# Recognition of a bacterial UPF0102 protein by a minibinder

The target is the bacterial UPF0102 protein A2341_10860, or possibly one domain of it. Its site combines a helical face, a neighbouring β-strand and the surrounding loops. The 64-residue binder meets these with a strand and two helices.

Target sequence: MRETTTRRGQRAESLAATYLEGLGYRIVARNFHARGGEIDIIAFDGEVLCFVEVRSRQGVKFGTPLETIDRRKIRRVATAARSYLEKLERPWPRMRFDAVGIVMSVPPNIELVRDAFEAG

Starting binder: LYIEPPPDSRVDPNGNVRYLDWTADEFLAALRRAARRARRRGEDPRPYERVERKFAAALREFLA

All structures and binding effects here, however plausible, are computed predictions rather than measurements. Each mutant is built on and compared with the baseline, the best design so far.

## The binder's helices and the loop before its strand

Ala24Gly is predicted to bind far worse. The backbone hydrogen bond from this first-helix position to target Pro108 survives, so the contacts do not explain the loss. Glycine's flexibility may destabilize the helix where it follows the strand.

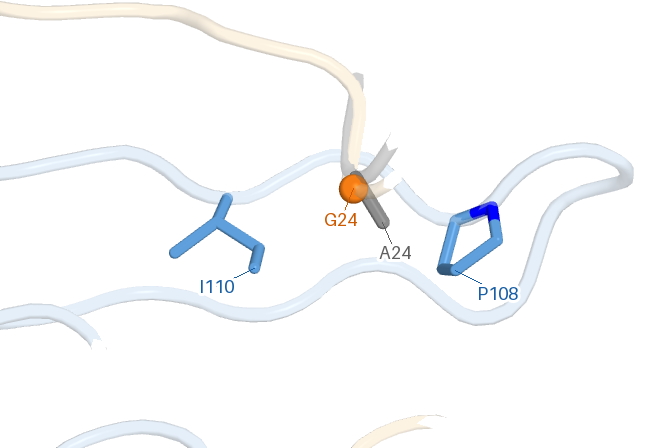
Binder edit Ala24Gly beside target Pro108 and Ile110, with the old side chain gray, the new one orange and target residues blue. Throughout, dashed lines are the polar contacts of just the one model drawn; the description keeps to bonds found in a majority of the models.

Val17Asp is predicted to be neutral. This loop residue keeps its backbone hydrogen bond to target Arg114, an interaction that needs no particular side chain. Elsewhere, binder Trp22 loses its hydrogen bond to target Tyr19 at no evident cost.

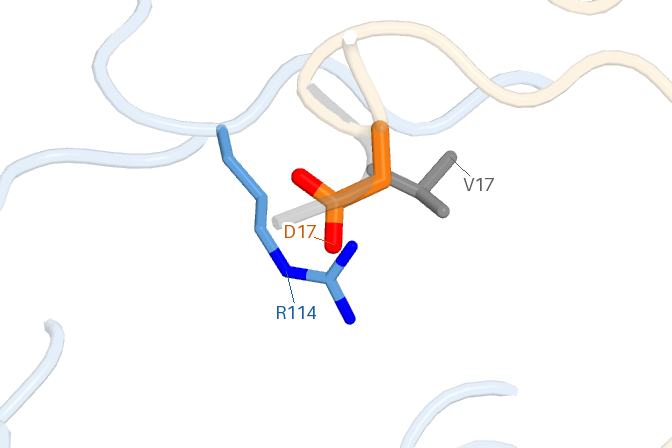
Binder edit Val17Asp with target Arg114.

With Phe55Tyr, in the second helix, predicted affinity is essentially unchanged. The ring still lies against target Leu15, Thr18 and Tyr19, although contact with Ile110 is lost. The added hydroxyl appears tolerated, and the starting design remains the baseline.

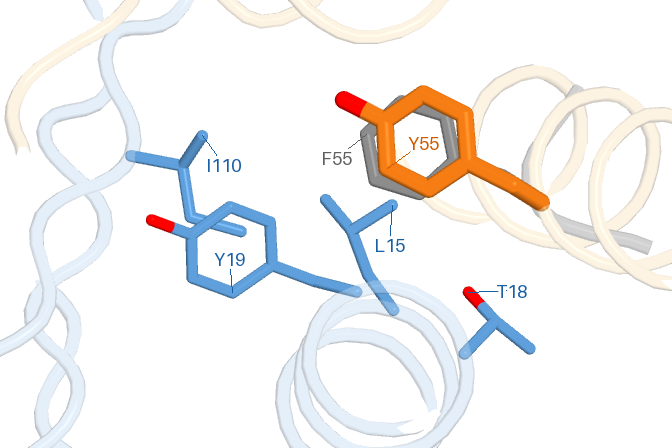
Binder edit Phe55Tyr with target Leu15, Thr18, Tyr19 and Ile110.

Phe27Leu lowers predicted affinity sharply. From the first helix, the phenylalanine covers target Tyr19, Gly22 and Leu23, whereas the mutant cannot be placed reliably on the target. A flat ring probably fits the surface over the glycine better than a branched side chain does.

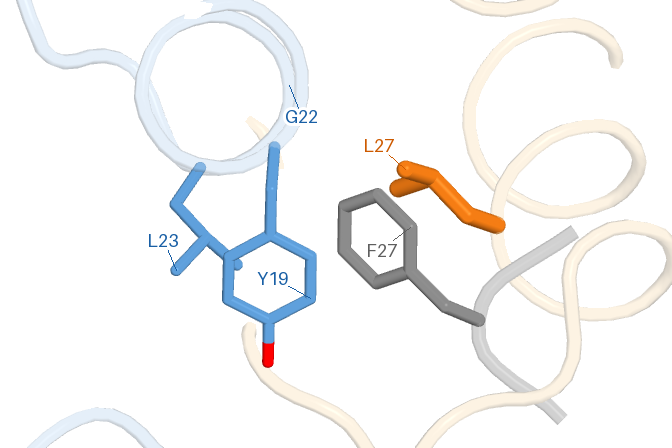
Binder edit Phe27Leu with target Tyr19, Gly22 and Leu23.

## Around target Glu111 and Thr18

The double mutant Asp21Ala/Ala58Asp is predicted to bind better and becomes the baseline. On the binder's strand, Asp21 donates no positive charge to offset nearby target Glu111; it adds a negative one, while hydrogen-bonding to Asn109. Alanine gives up both the bond and the repulsion, only grazing Ile110 and Glu111.

In the second helix, Asp58 keeps alanine's contact with target Leu15, reaches Ser14 and hydrogen-bonds to Thr18, while binder Phe62 loses contact with target Pro108. Charge relief and the new bond could each help, but this mutant cannot separate them.

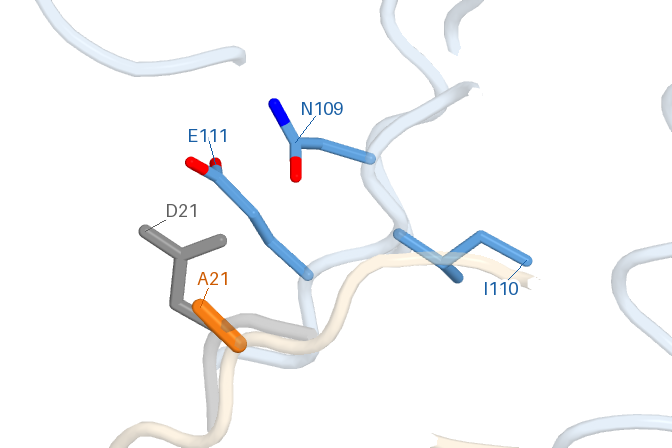
Binder edit Asp21Ala with target Asn109, Ile110 and Glu111.

Predicted affinity increases with Tyr19Ser, and this strand edit is carried forward. The binder's tyrosine hydrogen-bonds to target Glu111 and rests on Glu111 and Val113. Serine keeps only the Val113 contact, and binder Leu20 parts from target Leu23. These losses do not account for the gain, though a smaller side chain might let the strands settle together more easily.

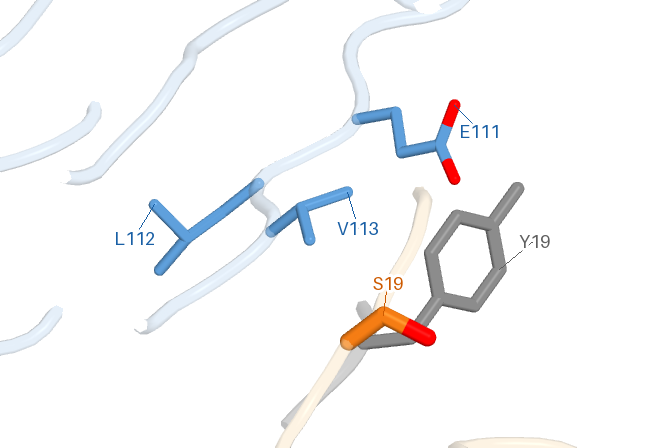
Binder edit Tyr19Ser with target Glu111, Leu112 and Val113.

## The second helix and the paired strands

For Val51Ser, predicted affinity is much lower. In the baseline this second-helix valine only brushes target Thr18, Glu21 and Gly22, and serine still brushes the last two. Contacts shift elsewhere too, with binder Ser19 trading target Val113 for a hydrogen bond to Glu111. Such light contact hardly explains so large an effect; valine may instead support the binder's own hydrophobic packing.

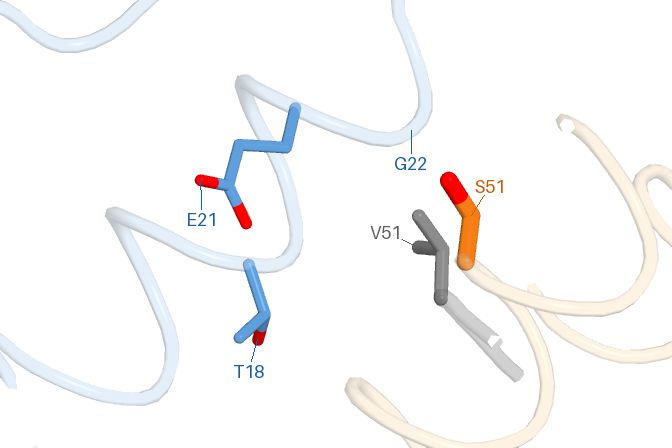
Binder edit Val51Ser with target Thr18, Glu21 and Gly22.

Asp58Leu is predicted to be deleterious. Leucine touches target Ser14, Leu15 and Thr18 but cannot make aspartate's hydrogen bond to the threonine. Binder Phe27 also loses contact with target Gly22 and Leu23. A short polar group seems to suit this hydroxyl-bearing patch better than hydrophobic bulk.

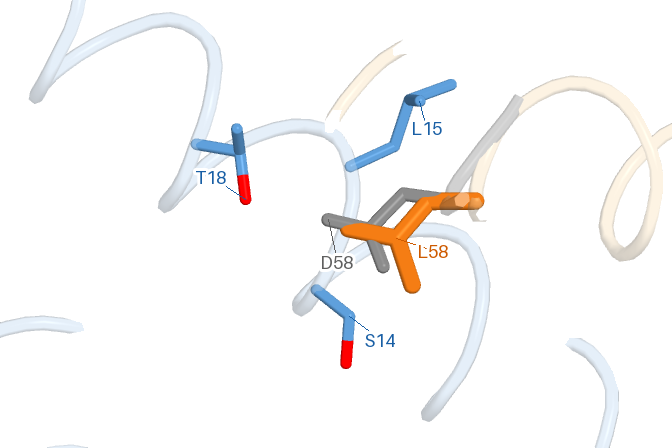
Binder edit Asp58Leu with target Ser14, Leu15 and Thr18.

Glu61Asp leaves predicted affinity about the same. Farther along the helix, the shorter acid loses the salt bridge to target Arg11 but retains the packing and backbone hydrogen bond. The ion pair apparently contributes little, as is common where water competes for charges.

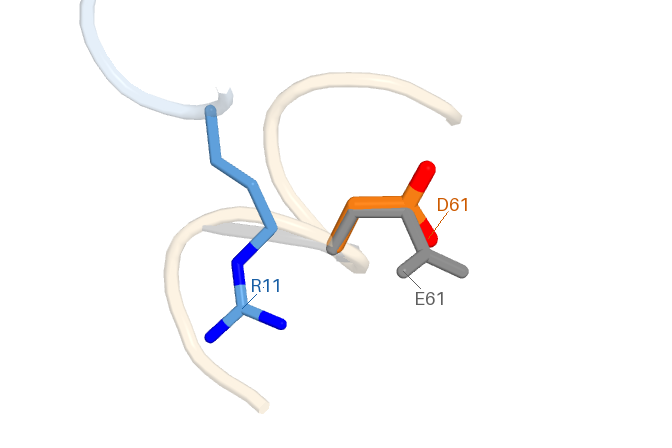
Binder edit Glu61Asp with target Arg11.

Leu20Ser is predicted to bind about as well as the baseline, which keeps its leucine. Both residues pair backbone to backbone with target Leu112, suggesting that the main chain does most of the work at this strand position.

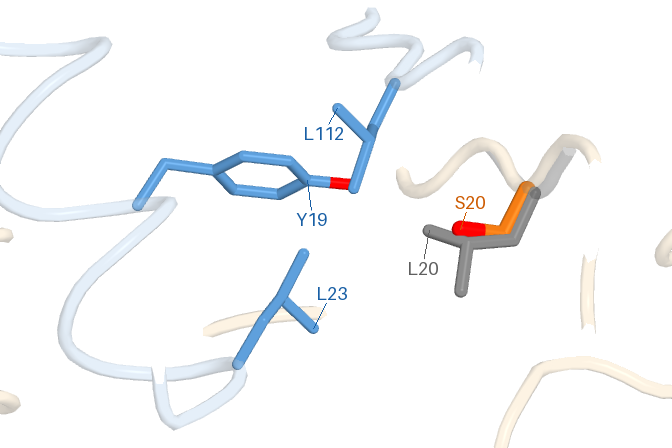
Binder edit Leu20Ser with target Tyr19, Leu23 and Leu112.

With Lys54Tyr, predicted affinity decreases steeply. The second-helix lysine lies along target Thr18 and forms a salt bridge with Glu21, while the mutant has no dependable modelled binding mode. Losing the charge, adding a rigid ring, or both could be responsible.

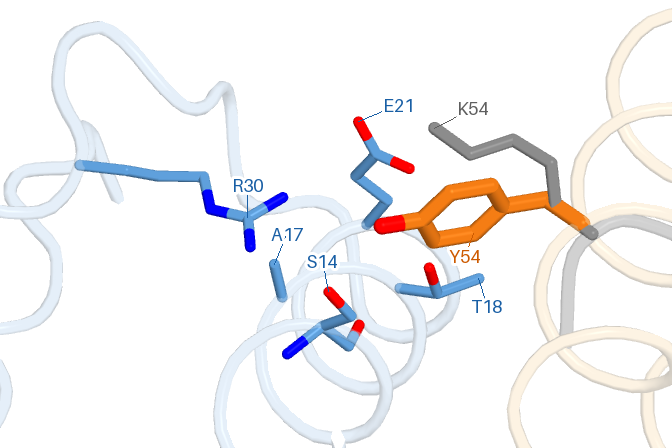
Binder edit Lys54Tyr, laid onto the earlier design's pose, with target Ser14, Ala17, Thr18, Glu21 and Arg30.

## The loops, strand and first helix

Ile3Tyr/Ala21Trp is predicted to bind much worse. In the binder's N-terminal loop, tyrosine touches target Leu23 just as isoleucine does. On the strand, tryptophan extends beyond alanine's contact with target Glu111 to Val103 and Asn109. Meanwhile, binder Arg18 loses a hydrogen bond to the backbone of target Arg114, and binder Ser19 leaves target Val113. The indole may disturb the strand's seating, but neither edit can be blamed alone.

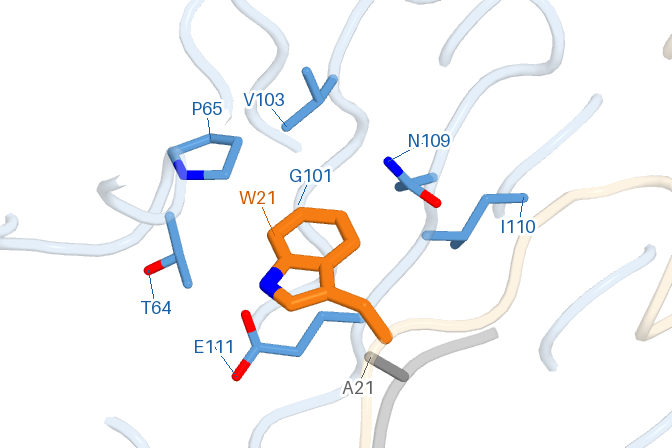
Binder edit Ala21Trp with target residues including Val103, Asn109, Ile110 and Glu111.

Predicted affinity is lower for Arg10Glu/Ala21Asp. Binder position 10, in a loop, has no persistent target contact with either residue. Asp21 regains its hydrogen bond to target Asn109 along with its like-charge approach to Glu111. The result fits an unfavorable repulsion there, although the charge reversal at position 10 could also matter.

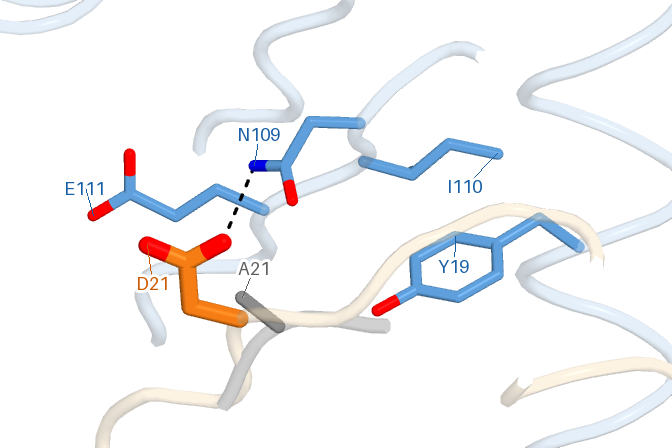
Binder edit Ala21Asp with target Tyr19, Asn109, Ile110 and Glu111.

Ala24Tyr is predicted to bind worse. It preserves the backbone bond to target Pro108 and adds packing against Pro108, Asn109 and Ile110. However, binder Arg18 loses hydrogen bonds to the backbone of target Arg114 and Asp115, and binder Asp25 leaves target Pro107. Together with the glycine mutant, this suggests that the position needs a small, helix-favoring residue.

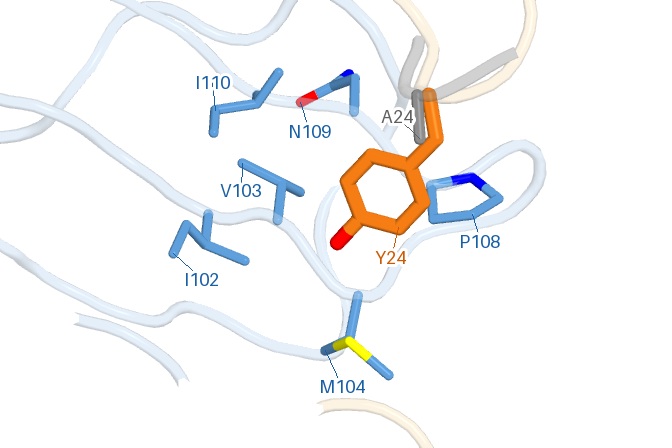
Binder edit Ala24Tyr with target residues including Pro108, Asn109 and Ile110.

The predicted effect of Phe27Tyr is neutral, so phenylalanine stays. The ring remains against target Tyr19 and Leu23, and new hydrogen bonds reach the backbone of Thr18, Tyr19 and Gly22. These may merely repay the cost of stripping water from the hydroxyl. The contrast with leucine points to the aromatic ring as the important feature.

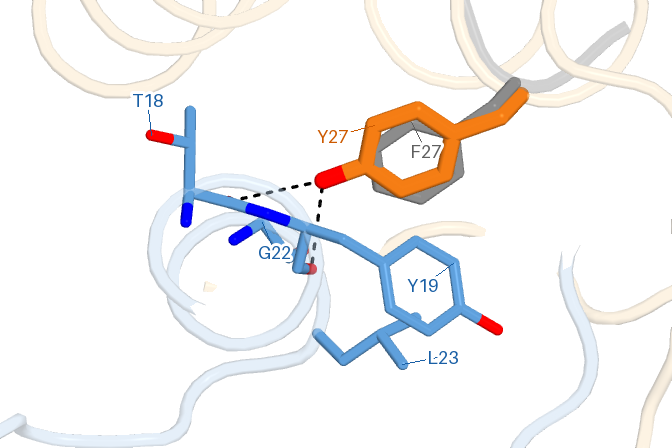
Binder edit Phe27Tyr with target Thr18, Tyr19, Gly22 and Leu23.

Trp22Phe is predicted to be beneficial and joins the baseline. Either ring at this strand position rests on target Tyr19, while the backbone pairs with Ile110. Binder Leu20 regains contact with target Leu23, so the smaller ring may allow a closer fit nearby.

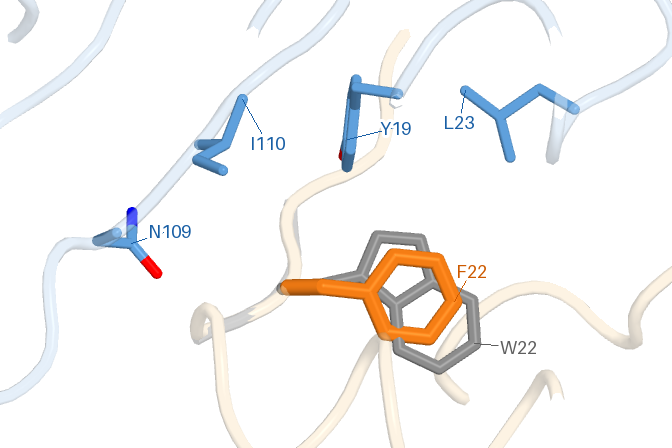
Binder edit Trp22Phe with target Tyr19, Leu23, Asn109 and Ile110.

## What the target asks of a binder

The best design carries Tyr19Ser/Asp21Ala/Trp22Phe/Ala58Asp. Its predicted affinity is far higher than that of the starting binder, and its interface is modelled with confidence.

Final binder: LYIEPPPDSRVDPNGNVRSLAFTADEFLAALRRAARRARRRGEDPRPYERVERKFAADLREFLA

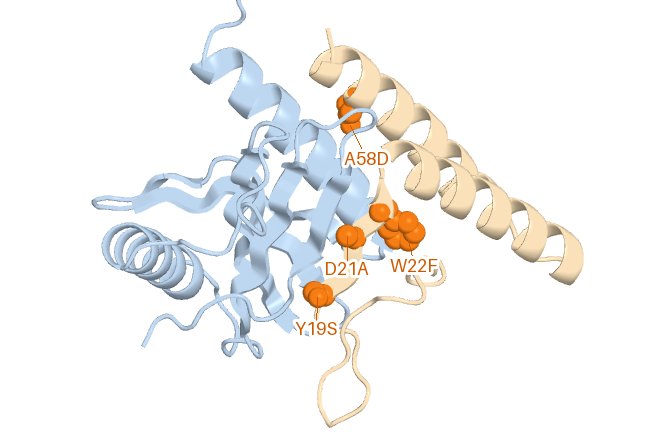
The final complex, with the target pale blue, the binder pale orange and side chains that differ from the start as orange spheres.

The predictions favor a backbone ladder joining binder positions 18, 20, 22 and 24 to target Arg114, Leu112, Ile110 and Pro108. Along this stretch of the binder they prefer modest side chains: serine at 19, phenylalanine at 22, alanine at 24 and, less certainly, alanine at 21.

Against the target's helix, they favor an aromatic ring at binder position 27, valine at 51, lysine at 54 facing target Glu21, and aspartate at 58 facing target Thr18. Binder Phe55 and the untested Leu59 and Phe62 cover the hydrophobic surface around target Leu15. Binder positions 17, 20, 55 and 61 tolerate the substitutions tried.

The predictions argue against glycine or bulk at binder position 24, leucine at 27 or 58, serine at 51 and tyrosine at 54. An acid or a large ring at 21 is also suspect, though each appears only alongside another edit. On this target, additional contacts alone do not promise higher predicted affinity.